# A nanobody against an archaeal DUF424 protein

A phenylalanine on a helix, flanked in sequence by an arginine and a tyrosine, marked this site on an archaeal DUF424 domain-containing protein. Strands carrying aromatic, aliphatic and polar side chains supplied most of the surrounding surface.

Target sequence: MIAKIHEIDYRTILAVCDKEHLGKEFEEGEIFFKVSERFYKGKEVTKKELEELLQQADSINLFGNKCVEVALNQKLISEKNIILIKGIKHAQIYRV

Starting nanobody: EVQLVESGGGLVQAGGSLRLSCVASGIFAIMVEMAWYRQPPGNERDWVATIDDEGTEYADSVKGRFTVSRDNAKNTLYLQMNSLEPEDTATYYCWDQFRTIWGQGTLVTVSS

Predicted structure:
């Protein structure tokens, strides 16, 4: 899994994707999604490293079945927070 | 909920200029990576320009003519379009990568 930390306006935003999706575009009906390298390309992380990052971030953006399942298992998101794009899970959490 | 609203589109003659705006509204509408896309009539949506805190990037077809910028205090993304050509005719959309949302679009028509 690939994780990038964005620090903007004293907030930590965590962008995570499964490695195989990085840089790809997905189009389904009127939904368009790009796994932007500018946004997602950071360090390769283990499940345990991701679990720690997920607890620390103010906001989280996840693309991929693996990284989304990690957040689900930690109860940081629920099924209602997940959408599917070409059968791939995407989830977002915004913390104030 | 965050919403993106584009404005500034219209009819302009070839060689003219337009400035598009995209206002992000909602609680904590923070801009991380923002982009402009355009959809010419009867065609697919094409990437135009991207801006983030590391810089800007442009499609080859608009380099030197278009400038993307942003005002974080106003949560507003801009596209300055100079030296417009009829081929620039399209509906222009702003894209928020962080929130994974599109605006409604603004139509630009460039007449010869």

All structures, and all gains, losses and ties, were computed estimates rather than measurements. Numbering runs sequentially along each chain, without an antibody scheme. Each variant was built on the incumbent, the best design up to that point, and every edit was to the binder.

## E33D/D52L

In CDR1, E33 hydrogen-bonded to target S36 and the backbone of F39, while D52 in CDR2 formed a salt bridge with target R38. Grafting E33D/D52L onto the incumbent greatly loosened its predicted grip, and no reliable pose emerged. Shortening one acid and removing the other probably undermined these polar anchors, though their shares could not be separated.

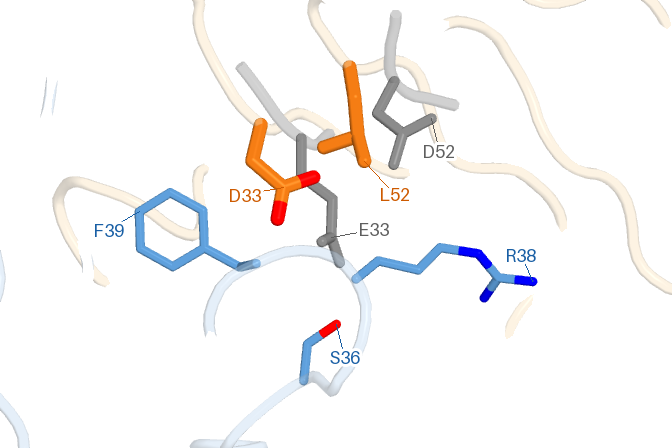
E33D/D52L beside target S36, R38 and F39, with old side chains gray, new ones orange and target residues blue. Only one of the repeated predictions is pictured each time, with dashes for its possible hydrogen bonds; the text counts only contacts that most of the models share.

## F28N/F98H

F28 in CDR1 rested on target V96. F98 in CDR3 lay against target I13, F39, S59 and Y94, its backbone bonded to N61. The F28N/F98H variant was predicted to bind about as well as the incumbent and was not kept. N28 only grazed the target. H98 lost target Y94 but retained the other contacts and hydrogen-bonded to S59, suggesting that a polar ring could serve here.

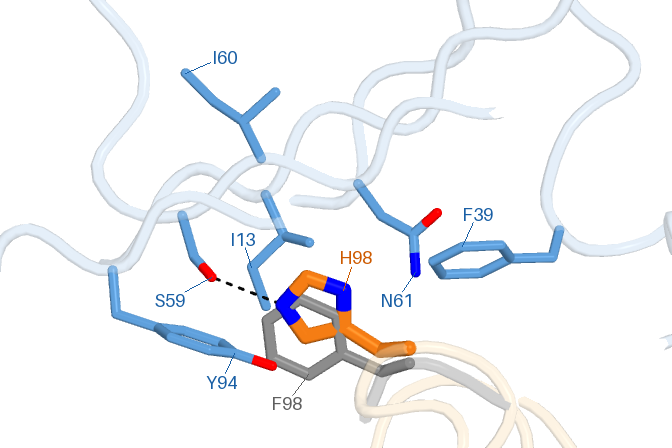
F98H among target I13, F39, S59, N61 and Y94.

## E33V/T100Q

E33V replaced the acid bonded to target S36 and F39, while T100Q replaced a CDR3 threonine that contacted target F33 and Q92 and hydrogen-bonded to H90. Predicted binding fell sharply, leaving no trustworthy pose. Valine cannot make glutamate's side-chain hydrogen bonds, and glutamine may have been too long for the threonine's place.

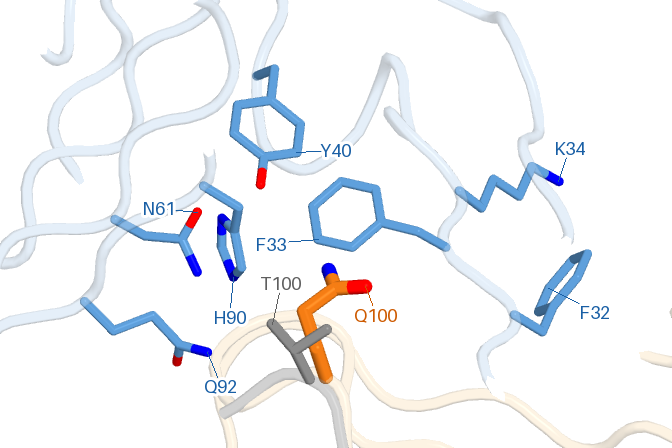
T100Q near target F33, H90 and Q92.

## V32E

V32 in CDR1 nestled against target H6, I8 and F39. When V32E was modeled, the complex was severely destabilized and had no dependable pose. The likely cause was a charge forced into a largely nonpolar patch.

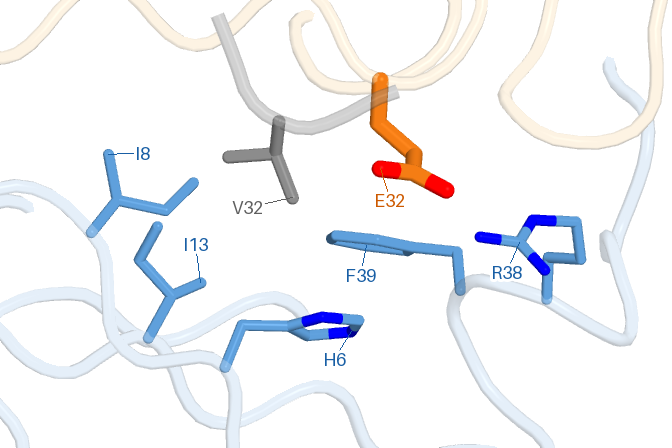
V32E amid target H6, I8, I13 and F39.

## G55Y/F98S

G55 in CDR2 brushed target R38, and F98 filled the space by target I13, F39 and Y94. Adding G55Y/F98S greatly weakened the predicted hold, and the binder could not be placed with confidence. Serine may have left a cavity, or tyrosine may have crowded the glycine's loop.

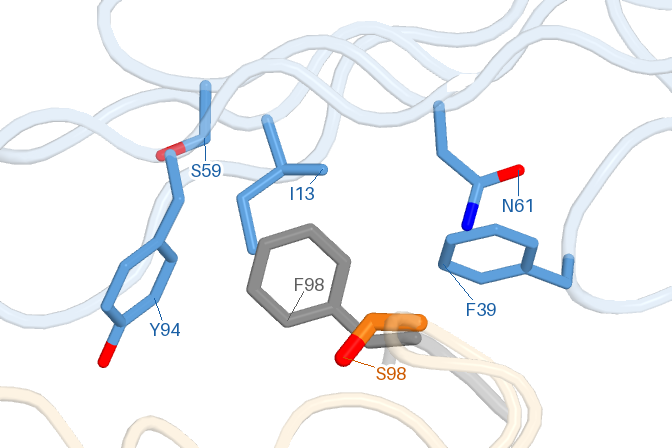
F98S with target I13, F39, S59, N61 and Y94.

## A29K/R99L

A29 in CDR1 had no lasting target contact, and R99 in CDR3 leaned on target Y94. The A29K/R99L variant was predicted to be the stronger binder and became the incumbent. K29 merely skimmed target R11, but the backbones of L99 and F98 bonded to target Q92. Binder F98 also gained target I60, and V32 gained I13. Closer seating of CDR3 was a plausible explanation, although neither edit was tested alone.

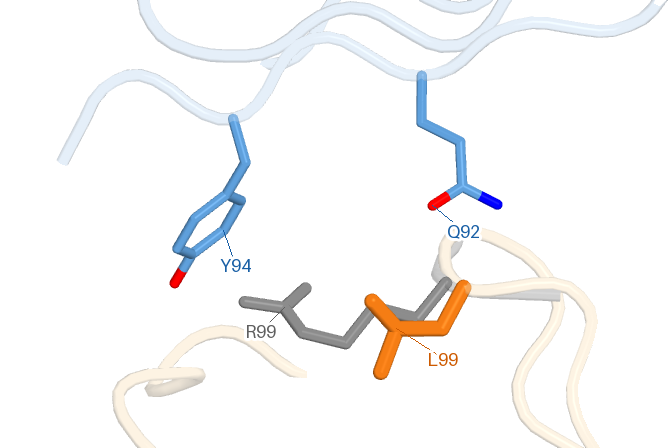
R99L beside target Q92 and Y94.

## D53V

D53 in CDR2 made only glancing contact with target I8. With D53V, predicted binding went down, and the incumbent stayed. Valine did pack against that isoleucine, so the contacts did not explain the loss; the position may prefer a polar side chain.

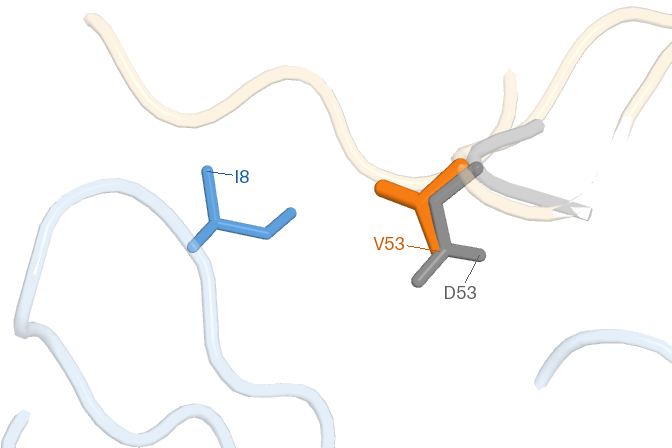
D53V next to target I8.

## I27F/T56S

I27 in CDR1 grazed target V96, and T56 in CDR2 grazed target R38. When I27F/T56S was modeled, the complex was essentially unaffected, and the pair was dropped. F27 brushed target Y94 and S56 still brushed R38, so both positions probably lay too far out to matter much.

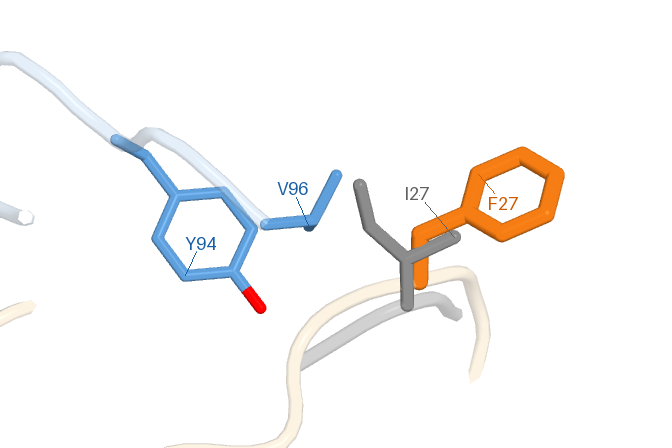
I27F near target Y94 and V96.

## F28S/L99N

F28 now lay on target Y94, while L99 bonded to target Q92 through its backbone. Introducing F28S/L99N tightened the predicted grip, and both edits were carried forward. S28 had no steady contact in this model. N99 kept the backbone bond and added a hydrogen bond to target Y94, while binder F98 gained packing on Q92. The amide plausibly suited the tyrosine's polar edge, though the serine may have contributed.

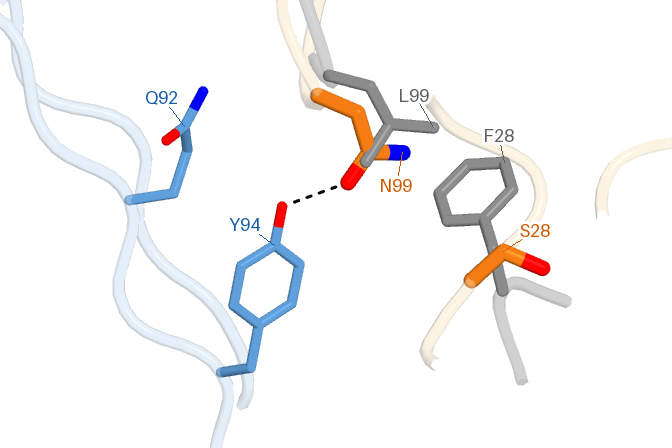
L99N/F28S with target Q92 and Y94.

## K29P/Q97Y

K29 lightly touched target R11. Q97 in CDR3 hydrogen-bonded to the backbone of target K34 and lay against F39. The K29P/Q97Y variant was predicted to be a much weaker binder. P29 made no stable contact, and Y97 packed on target S36 and F39 without the backbone bond. That missing bond was a likely cost, but proline could also have distorted CDR1.

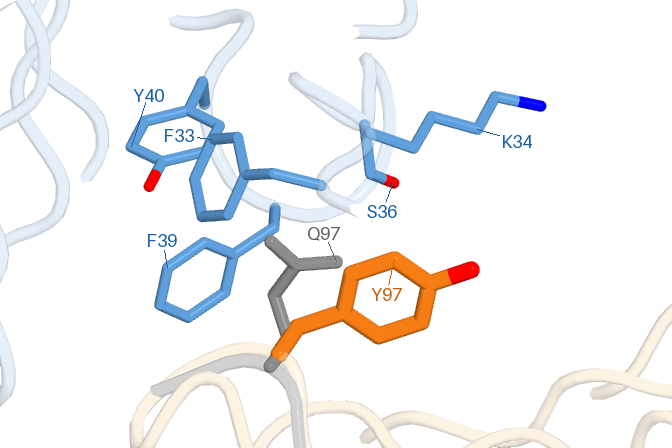
Q97Y near target K34, S36 and F39.

## D53E

D53 by now rested against target I8. For D53E, predicted binding went up, making this variant the incumbent. E53 retained I8 and both packed against and hydrogen-bonded to target H6. The extra methylene apparently brought the carboxylate within reach of the histidine, offering a bond that valine could not.

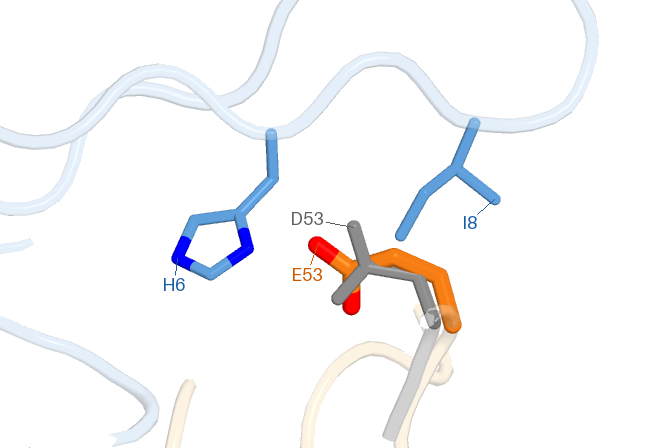
D53E beside target H6 and I8.

## E33A

E33 hydrogen-bonded to target S36 and contacted F39. When E33A was modeled, the complex was destabilized. Alanine still touched target F39, but the S36 bond vanished, and binder V32 lost its own contact with F39. New packing on target R11 and R38 evidently did not compensate. This single edit supported a role for the glutamate's long polar reach.

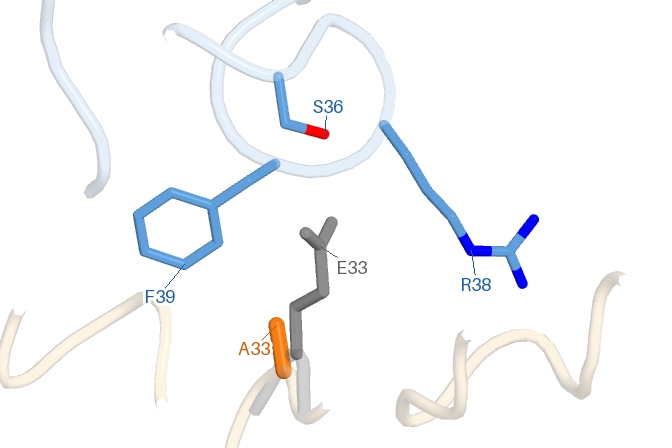
E33A with target S36, R38 and F39.

## S28P

In the incumbent's model, S28 touched target Y94. Substituting S28P left the predicted grip about the same, and serine was retained. Proline made no persistent contact, suggesting that packing from this position counted for little.

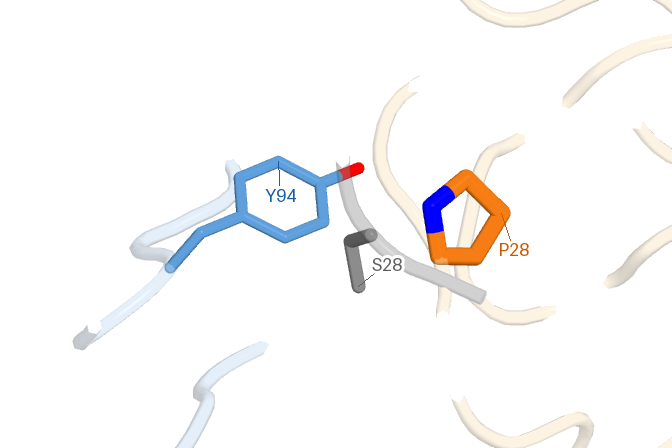
S28P near target Y94.

## I30F/T100I

I30 in CDR1 sat against target I13. T100 contacted target F33 and H90 and hydrogen-bonded to H90 and Q92. Against the incumbent, I30F/T100I was predicted to bind more weakly. F30 lay on target R11 instead of I13, and I100 kept the packing but neither hydrogen bond. Losing the hydroxyl probably mattered, though the phenylalanine could have shared the blame.

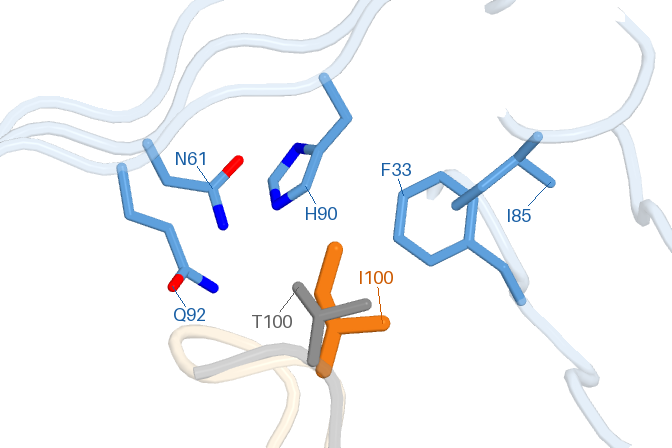
T100I among target F33, H90 and Q92.

## D52S/N99D

D52 formed its salt bridge with target R38, and N99 bonded to target Q92 and Y94. With D52S/N99D, predicted binding dropped steeply. The pose shifted: S52 hydrogen-bonded to R38 without the charge pairing, while D99 lost both bonds and only grazed target F32. Either the lost salt bridge or the new charge in CDR3 could have displaced the binder.

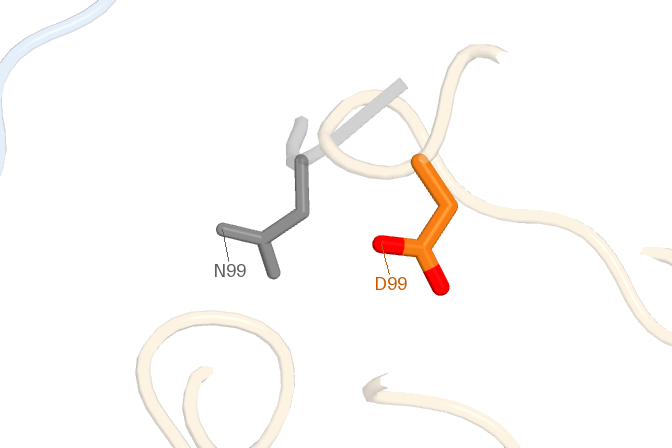
N99D, with the earlier binder superimposed on the variant's pose and no target residue near enough to draw.

## V32I/G55V

V32 contacted target H6, I8, I13 and F39, and the backbone of G55 bonded to target R38. When V32I/G55V was modeled, the complex was strongly destabilized. I32 kept the same partners, but V55 traded the backbone bond for packing, and binder E54 lost its salt bridge to target K4. CDR2 may have needed glycine's flexibility, although crowding by isoleucine was not excluded.

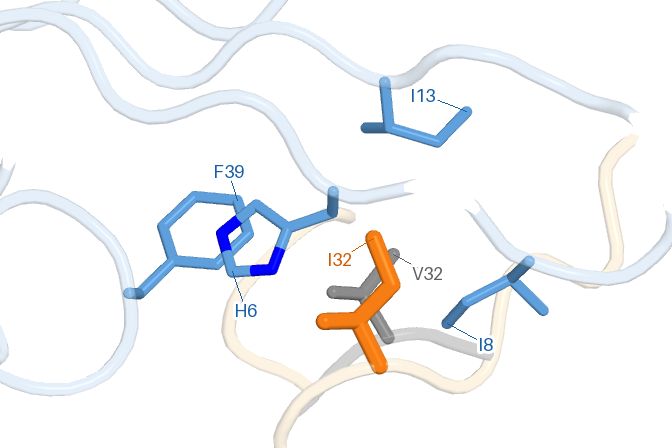
V32I amid target H6, I8, I13 and F39.

## What the target wants

The best design carried F28S/A29K/D53E/R99N. It was predicted to bind far better than the start, with moderate confidence in its modeled interface.

Final nanobody: EVQLVESGGGLVQAGGSLRLSCVASGISKIMVEMAWYRQPPGNERDWVATIDEEGTEYADSVKGRFTVSRDNAKNTLYLQMNSLEPEDTATYYCWDQFNTIWGQGTLVTVSS

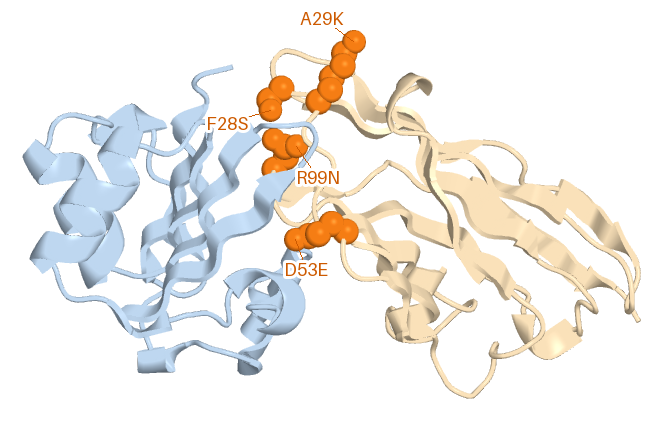
The final complex, with the target pale blue, the binder pale orange and side chains that differ from the start as orange spheres.

The predictions favored a nonpolar center: a small hydrophobic residue at binder position 32 and a ring at 98, both against target I13 and F39. Binder Y37, W95 and W102 covered target F32 and F33, but were never varied.

Around this center, they favored polar groups of the proper reach. Binder E33 met target S36, E53 met H6, Q97 met the K34 backbone, N99 met Q92 and Y94, and T100 met H90 and Q92. Binder D52 and E57 paired with target R38, and E54 with K4. Positions 27, 28 and 56 appeared tolerant.

The clearest things to avoid were a carboxylate at 32, truncation at 33 and valine at 53. On the weaker evidence of paired edits, the predictions also disfavored replacing G55, removing the acid at 52 or the ring at 98, placing an acid at 99, and trading the hydrogen bonds of 97 or 100 for bulk.